# Design review: an antibody Fv against an ArsR family transcriptional regulator

Target, an ArsR family transcriptional regulator from Lactobacillaceae: MEKERTLAAFAAVMPAFAIFQDARRQQLMTELCCKEELTVNELTATTSLSRPAVSHHLKLMLDAGVIKVRQVGVERRYSPNLAPVIAQLKELTTALES

Starting Fv, numbered sequentially along each chain: VH: EVQLQESGAELMKPGASVKISCKATGYTFTINYAEWIKQRPGHSLEWIGEIDVGYGDTYYNEKVKGKVTFTADASSNTAYMQLSSLTSEDSAVYYCARISGTFDYWGQGTTLTVSS VL: DIELTQSPATLSVTPGDSVSLSCRASQSSDTDAHWYQQKSHESPRLLIKYTSELASGIPSRFSGSGSGTDFTLSINSVETEDFGVYFCQQDSDSSITFGGGTKLDIK

Co-folded model of the target and the binder:
Amino acid sequence: MEKERTLAAFAAVMPAFAIFQDARRQQLMTELCCKEELTVNELTATTSLSRPAVSHHLKLMLDAGVIKVRQVGVERRYSPNLAPVIAQLKELTTALES
Amino acid sequence: EVQLQESGAELMKPGASVKISCKATGYTFTINYAEWIKQRPGHSLEWIGEIDVGYGDTYYNEKVKGKVTFTADASSNTAYMQLSSLTSEDSAVYYCARISGTFDYWGQGTTLTVSS
Amino acid sequence: DIELTQSPATLSVTPGDSVSLSCRASQSSDTDAHWYQQKSHESPRLLIKYTSELASGIPSRFSGSGSGTDFTLSINSVETEDFGVYFCQQDSDSSITFGGGTKLDIK
Repeated sequence: MEKERTLAAFAAVMPAFAIFQDARRQQLMTELCCKEELTVNELTATTSLSRPAVSHHLKLMLDAGVIKVRQVGVERRYSPNLAPVIAQLKELTTALES
Repeated sequence: EVQLQESGAELMKPGASVKISCKATGYTFTINYAEWIKQRPGHSLEWIGEIDVGYGDTYYNEKVKGKVTFTADASSNTAYMQLSSLTSEDSAVYYCARISGTFDYWGQGTTLTVSS
Repeated sequence: DIELTQSPATLSVTPGDSVSLSCRASQSSDTDAHWYQQKSHESPRLLIKYTSELASGIPSRFSGSGSGTDFTLSINSVETEDFGVYFCQQDSDSSITFGGGTKLDIK
């Protein structure tokens, strides 16, 4: 087992872990997975969070690469971006098992 | 039976500080933000900001930064707002509210009068 | 920040009249408008959420509509308990904003 590979695999997935340790961000991701694409307004309506709080959490999730956004007129529409996270988790599992 | 009970009316001198409380019953603040809203006589409602009681995160209206500090005690299910360096412009009714998409429950209001 | 302009400032009506209250946002957004009623010496009460959805316990004579920058609260056949001040509200990413209010007075 290569120590450098294992450390790199941990480093690659750490941003996702930091995001999802917070139950509020878990809730937002769950809504996005269920509905596939939602606006900030729609996400706010499904939670007990304020819009400023939802927007803050979405910015953190976007910066960590676990969601993506597209602009449609005045709307920002968010969707999951979990394929990279899943690949990083698989790589970590492989590195730890070797 | 969700209720928000605010502390009683306050008469304060300019330059002083005051701490207003908001106790929730019938639900736990840790699943909602506690909101603070100001209303001066004859004026509209002004959002002051909010605190997540469970996580301690605070969001302030930019216009009140430096004037207001939010704290909370999760064990007593109580949110607090402290106003500092009081002036006559701070005389208002202060509401706490719950947000769940909207302001669906409001406290009874705390009247603050700042008089020299 | 979004500024909300409510009109008219005061509206005097006789019970049984139907009225519409206007709320105009300074810019278009993906945000709904919410409406609150405040009677003298009382806390605000939620009436309409998400532009058109009645809050729990609100009579069906109240309705809401609108999109973009223009939002309307309608009261079909005003009753004496409806007199008070009505506020619209919208959210932004950094703030929560109320309109200036429309006072509904008995003629």

All structures and binding effects here are computed, not measured.

## Light-chain T31D/D93Y

Light-chain T31 grazes target N41 and R51, while D93 forms salt bridges with target R51 and R76 and hydrogen-bonds to S55. With both mutated, predicted binding drops, and the starting design remains the incumbent. No reliable pose emerges, but removing an acid from beside the arginines is the likely cost.

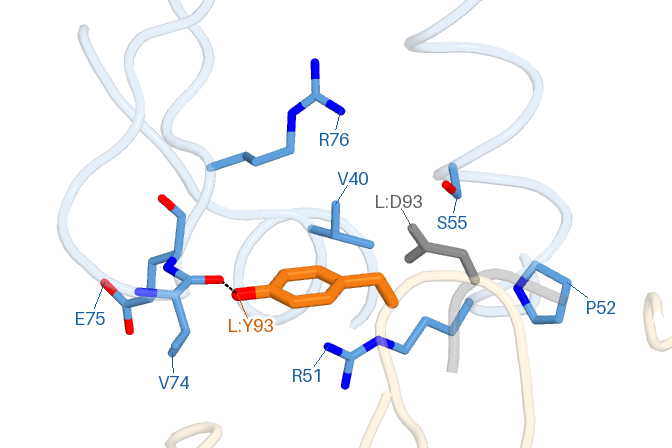
Light-chain D93Y near target R51, S55 and R76, with the old side chain gray, the new one orange and target residues blue. Dashes in these pictures mark polar contacts in a single prediction; some don't hold up in repeat predictions, and the text doesn't count them.

## Heavy-chain N32H

Heavy-chain N32 only brushes target S48. The N32H variant is predicted to bind about as strongly as the incumbent and is not kept. The histidine rests against S48 and light-chain T31 gains packing with target R51, apparently to little effect.

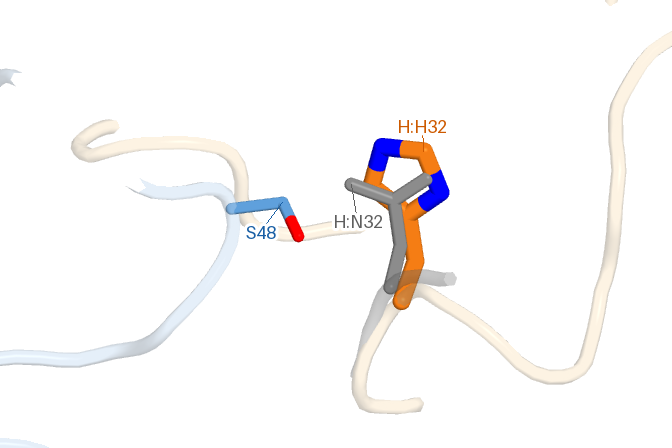
Heavy-chain N32H beside target S48.

## Heavy-chain G101A and light-chain S94Y

Heavy-chain G101 lies just within reach of target T44, T47 and L49, and light-chain S94 skims target P52. Modelled binding after these mutations is worse than the incumbent's. The pose is uncertain; one or both sites may lack room for a larger residue.

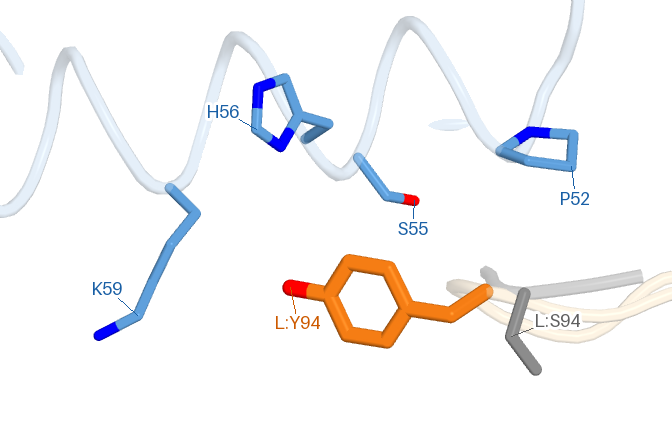
Light-chain S94Y near target P52, S55, H56 and K59.

## Light-chain S95N/I96W

Light-chain I96 packs against target P52, which S95 only grazes. After S95N/I96W, the Fv is expected to hold the target far more loosely than the incumbent does. It has no dependable placement, though tryptophan could plausibly crowd the proline.

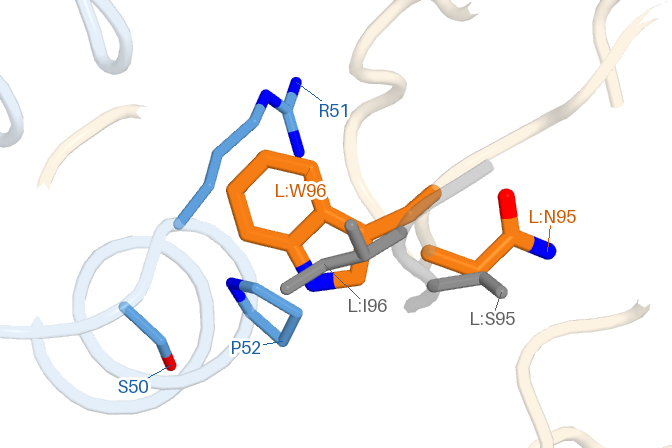
Light-chain S95N/I96W with target S50, R51 and P52.

## Light-chain S28Y/T31I

Light-chain S28 has marginal contact with target V74, as T31 does with target N41 and R51. The prediction is that S28Y/T31I greatly weakens binding. No trustworthy pose explains why, although bulky replacements for small polar residues may fit this edge poorly.

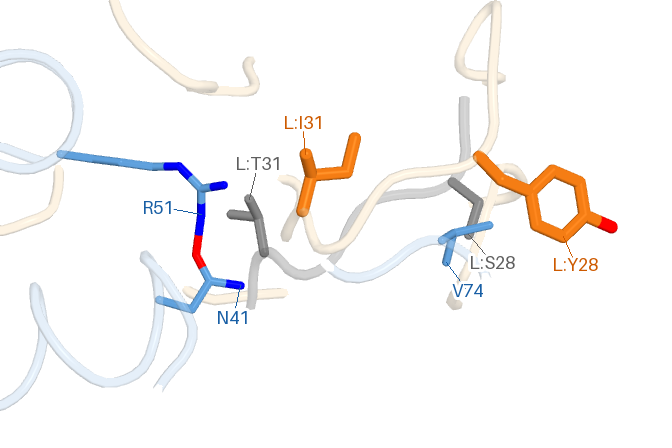
Light-chain S28Y/T31I with target N41, R51 and V74.

## Light-chain D91A/D93P

Light-chain D91 lies against target R51, and D93 engages target R51, R76 and S55. The variant is predicted to leave the Fv much less able to bind. Its pose is unresolved, but it probably loses charge complementarity, and proline may also distort the loop.

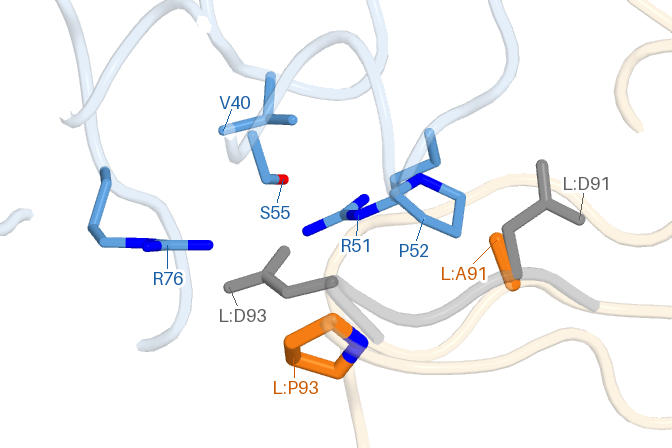
Light-chain D91A/D93P, laid onto the incumbent's pose, near target R51, S55 and R76.

## Heavy-chain Y59P and light-chain I96Q

Heavy-chain Y59 rests on target A53 and H56, and light-chain I96 on target P52. With these mutations, computed binding falls. The Fv cannot be placed confidently; losing aromatic and aliphatic packing along this target helix is a reasonable explanation.

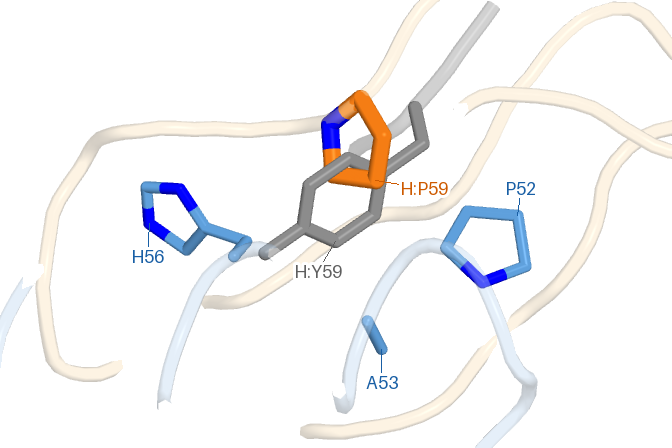
Heavy-chain Y59P near target P52, A53 and H56.

## Heavy-chain E50D

Heavy-chain E50 hydrogen-bonds to target S50. In the model, the E50D variant seems to bind far less strongly than the incumbent. No reliable pose is available, but aspartate keeps the charge and is one methylene shorter, which suggests that reach matters here.

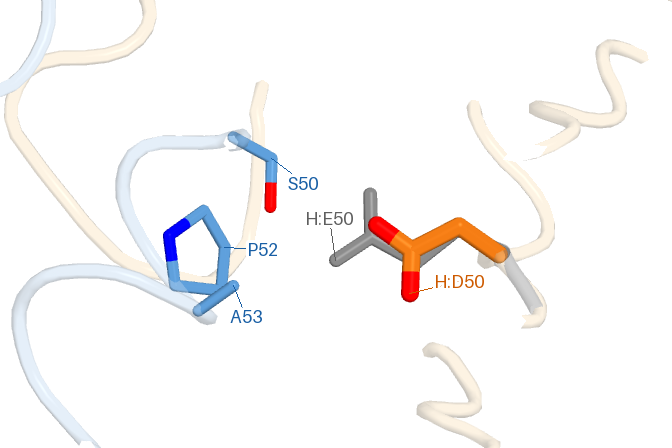
Heavy-chain E50D, laid onto the incumbent's pose, near target S50, P52 and A53.

## Heavy-chain I99H and light-chain T31S

Heavy-chain I99 packs against target S50, while light-chain T31 brushes target N41 and R51. Predicted binding after these mutations is better, and the variant becomes the incumbent.

Heavy-chain H99 keeps the packing and adds a hydrogen bond to the target S48 backbone. Light-chain S31 stays peripheral, and heavy-chain Y55 loses its packing with target D22. A polar ring probably suits this loop's available backbone better than isoleucine does, though neither mutation is tested alone.

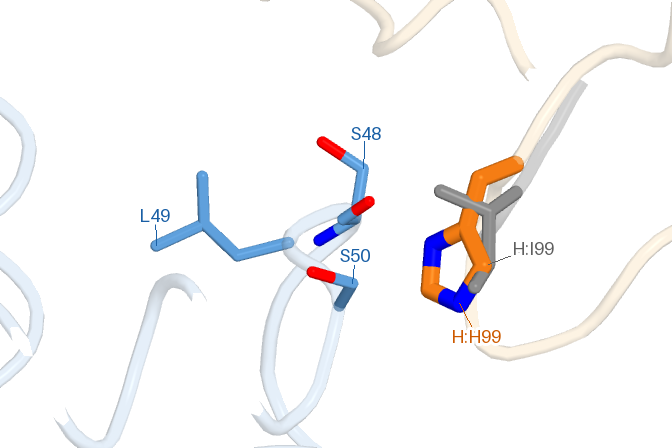
Heavy-chain I99H beside target S48, L49 and S50.

## Heavy-chain D57H and light-chain D91R

Heavy-chain D57 forms a salt bridge with target R24, and light-chain D91 lies against target R51. After both mutations, the modelled Fv holds the target far more loosely than the incumbent does. The pose is uncertain, but an arginine placed next to R51 probably causes repulsion and crowding.

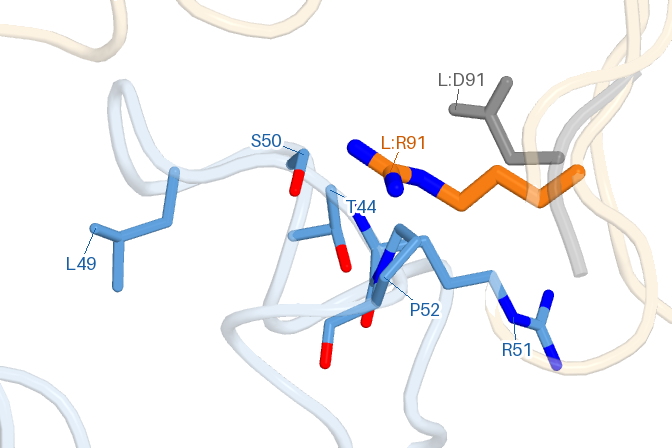
Light-chain D91R near target T44, S50, R51 and P52.

## Heavy-chain I31N/Y33A

Heavy-chain I31 hydrogen-bonds through its backbone to target S48, and Y33 covers target L49 and A53. I31N/Y33A is expected to strengthen binding, and both mutations join the incumbent.

Heavy-chain A33 still contacts L49 and makes a backbone-to-backbone hydrogen bond with S48, while N31 only grazes target R24 and S48. Heavy-chain N32 and W47 gain packing with target S48 and P52 respectively, and heavy-chain E50 bonds to the target S50 backbone. The salt bridge from heavy-chain D57 to R24 disappears, as does the hydrogen bond from light-chain D32 to target N41. Removing the ring may let the target loop settle closer, but the credit belongs to the pair.

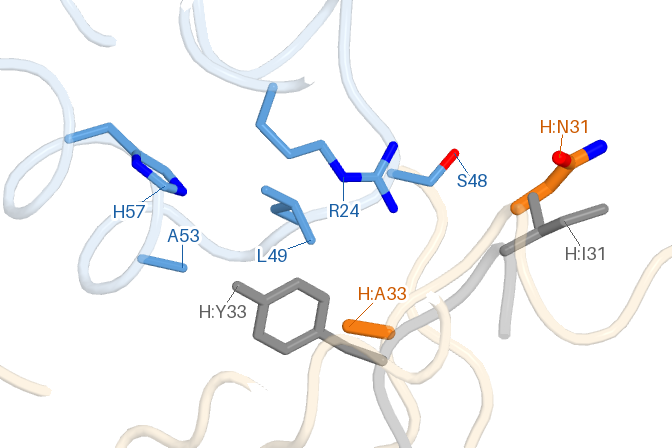
Heavy-chain I31N/Y33A near target R24, S48, L49 and A53.

## Heavy-chain E50N and light-chain S28W

Heavy-chain E50 now hydrogen-bonds to both the side chain and backbone of target S50; light-chain S28 skims target V74. This variant is predicted to be much less able to bind. It yields no dependable pose. As with E50D, a shorter side chain may fail to reach S50, although the tryptophan could contribute.

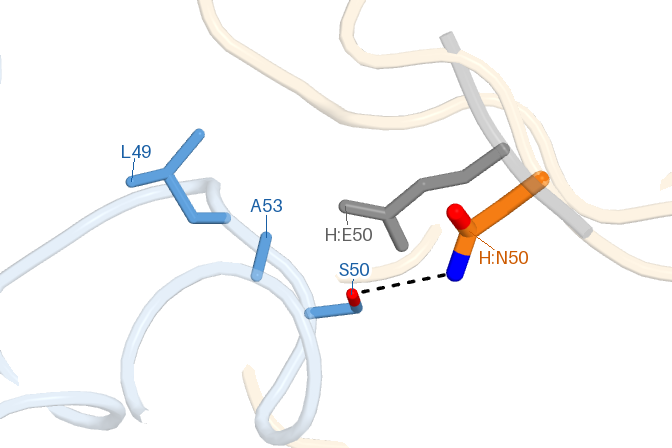
Heavy-chain E50N near target L49, S50 and A53.

## Heavy-chain N32R and light-chain S29A

Heavy-chain N32 packs against and hydrogen-bonds to target S48, while light-chain S29 scarcely meets target V74. With both mutated, computed binding drops sharply. The placement is unresolved. Since histidine is tolerated at heavy-chain 32 in the starting design, arginine's length or charge may be the difficulty.

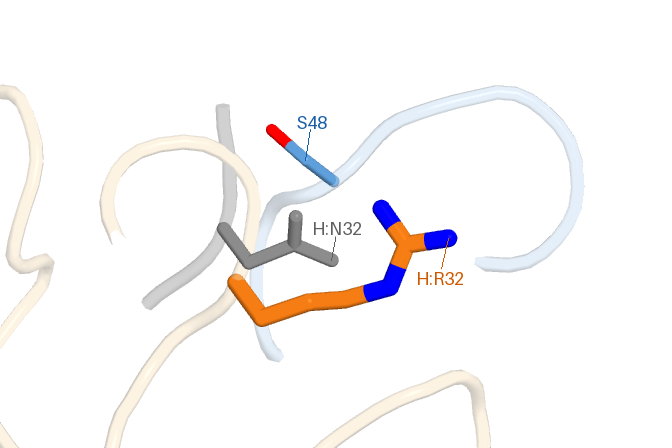
Heavy-chain N32R beside target S48.

## Heavy-chain D52R and light-chain S28N

Heavy-chain D52 forms a salt bridge with target R24 and contacts L49; light-chain S28 brushes target V74. The variant is modelled as binding far less strongly than the incumbent. Without a reliable pose, the simplest inference is that charge reversal turns attraction to R24 into repulsion.

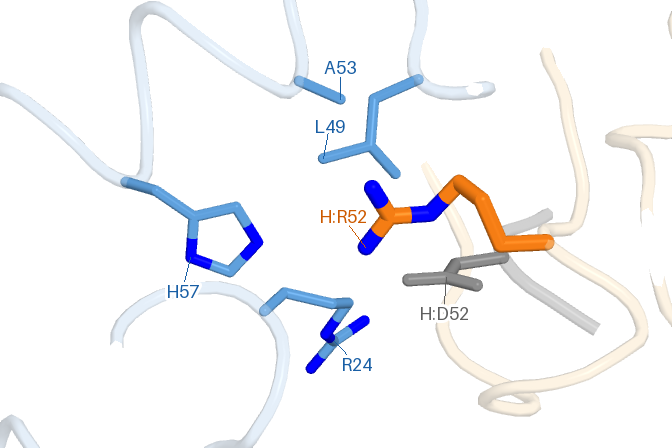
Heavy-chain D52R near target R24, L49, A53 and H57.

## Heavy-chain Y55E

Heavy-chain Y55 lies against target A23 and R24. Predicted binding after Y55E is better than the incumbent's, so the mutation is carried forward. Glutamate keeps contact with R24 but sits near the like-charged target D22. The contacts alone do not explain the gain, as no new salt bridge appears; general attraction to R24 may outweigh the repulsion.

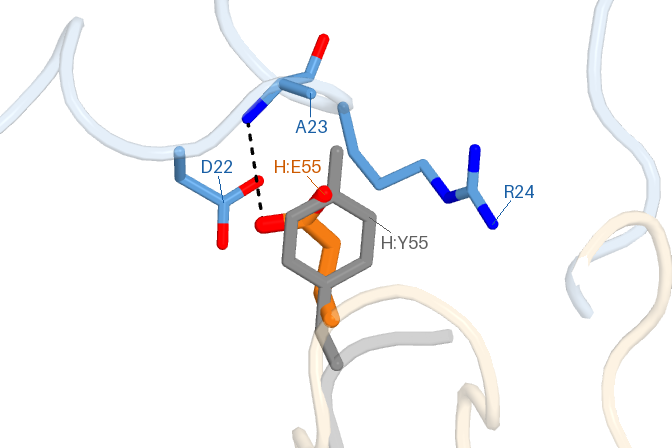
Heavy-chain Y55E near target D22, A23 and R24.

## Light-chain S31I/S92Q

Light-chain S31 lightly contacts target N41 and R51, and S92 grazes target R51 and P52. After S31I/S92Q, the Fv is expected to hold on more loosely than the incumbent does. I31 packs against N41 and R51, while Q92 stays marginal. The added contact may be unhelpful because it puts a hydrophobic group against polar side chains.

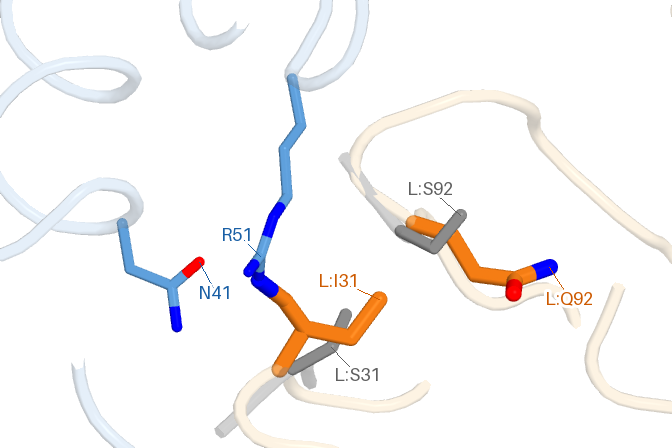
Light-chain S31I/S92Q with target N41 and R51.

## Light-chain D30S/D93Y

Light-chain D30 forms a salt bridge with target R51 and contacts N41 and E75. Light-chain D93 pairs with target R51 and R76 and hydrogen-bonds to S55. The prediction is that D30S/D93Y severely weakens binding.

S30 retains the N41 and E75 contacts, and Y93 packs against target V40 and R51 and hydrogen-bonds to R51 and S55. Light-chain D91 adds a backbone hydrogen bond to R51. However, the salt bridges vanish, and heavy-chain N32 and A33 lose their hold on target S48. Neutral contacts appear to be poor substitutes for the acids.

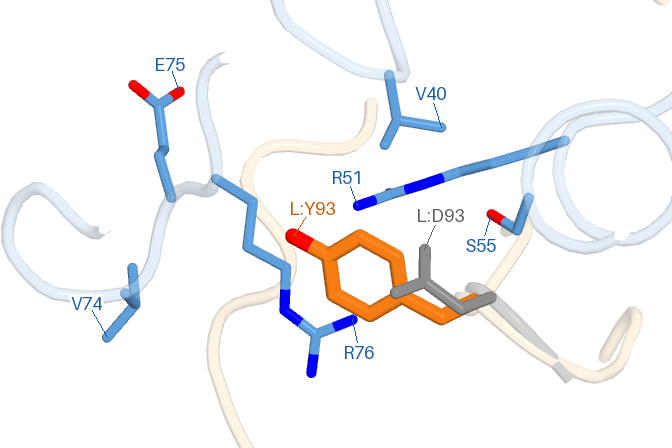
Light-chain D93Y near target V40, R51, S55 and R76.

## Heavy-chain G54N/Y59N

Heavy-chain G54 just reaches target R24, while Y59 rests on target A53 and H56 and hydrogen-bonds to H57. The variant is predicted to leave the Fv far less able to bind. N54 makes no stable contact, N59 only brushes target P52 and A53, and heavy-chain E50 loses its packing and its bond to the backbone at target S50. Together with the Y59P variant, this suggests that the tyrosine supports the interface.

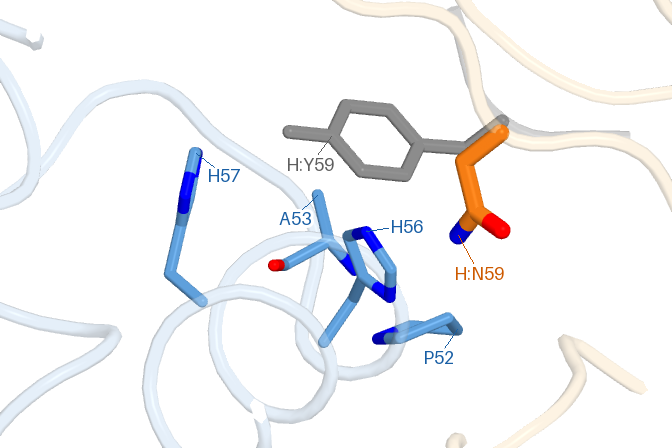
Heavy-chain Y59N near target P52, A53, H56 and H57.

## Final design: heavy-chain I31N/Y33A/Y55E/I99H and light-chain T31S

The best design overall is the incumbent established by Y55E. It is predicted to bind far better than the starting Fv, with moderate confidence in the modelled interface.

Final sequence: VH: EVQLQESGAELMKPGASVKISCKATGYTFTNNAAEWIKQRPGHSLEWIGEIDVGEGDTYYNEKVKGKVTFTADASSNTAYMQLSSLTSEDSAVYYCARHSGTFDYWGQGTTLTVSS VL: DIELTQSPATLSVTPGDSVSLSCRASQSSDSDAHWYQQKSHESPRLLIKYTSELASGIPSRFSGSGSGTDFTLSINSVETEDFGVYFCQQDSDSSITFGGGTKLDIK

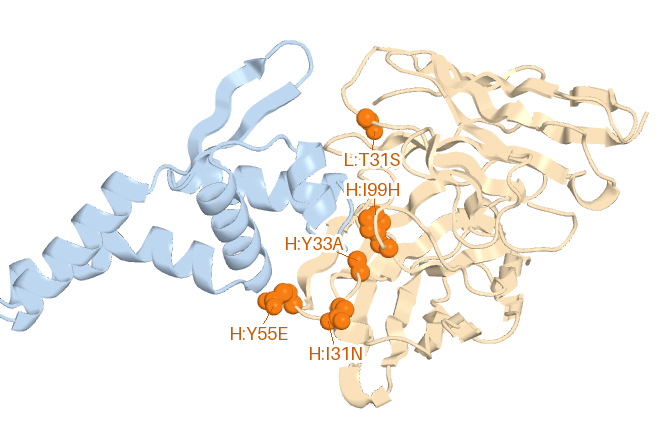
The final complex, with the target pale blue, the Fv pale orange and side chains that differ from the start as orange spheres.

## What this target wants from a binder

The predictions favor close hydrogen bonding along the target's S48–S50 loop. Heavy-chain E50 supplies the reach, H99 a polar ring, N32 a compact polar contact, and A33 a small side chain with a backbone bond.

They also favor acids facing the target's arginines: light-chain D30, D91 and D93 around R51, with D93 also reaching R76, and heavy-chain D52 and E55 near R24. On the target helix, they favor light-chain I96 and heavy-chain W47 against P52, and the aromatic heavy-chain Y59 against A53 and H56.

The predicted liabilities are shortening heavy-chain E50, neutralizing or reversing those acids, removing the heavy-chain Y59 ring, and adding bulk at light-chain 28, 31, 94 or 96. Only heavy-chain N32H, E50D and Y55E are tested alone, so the other preferences are inferences from paired mutations and modelled contacts.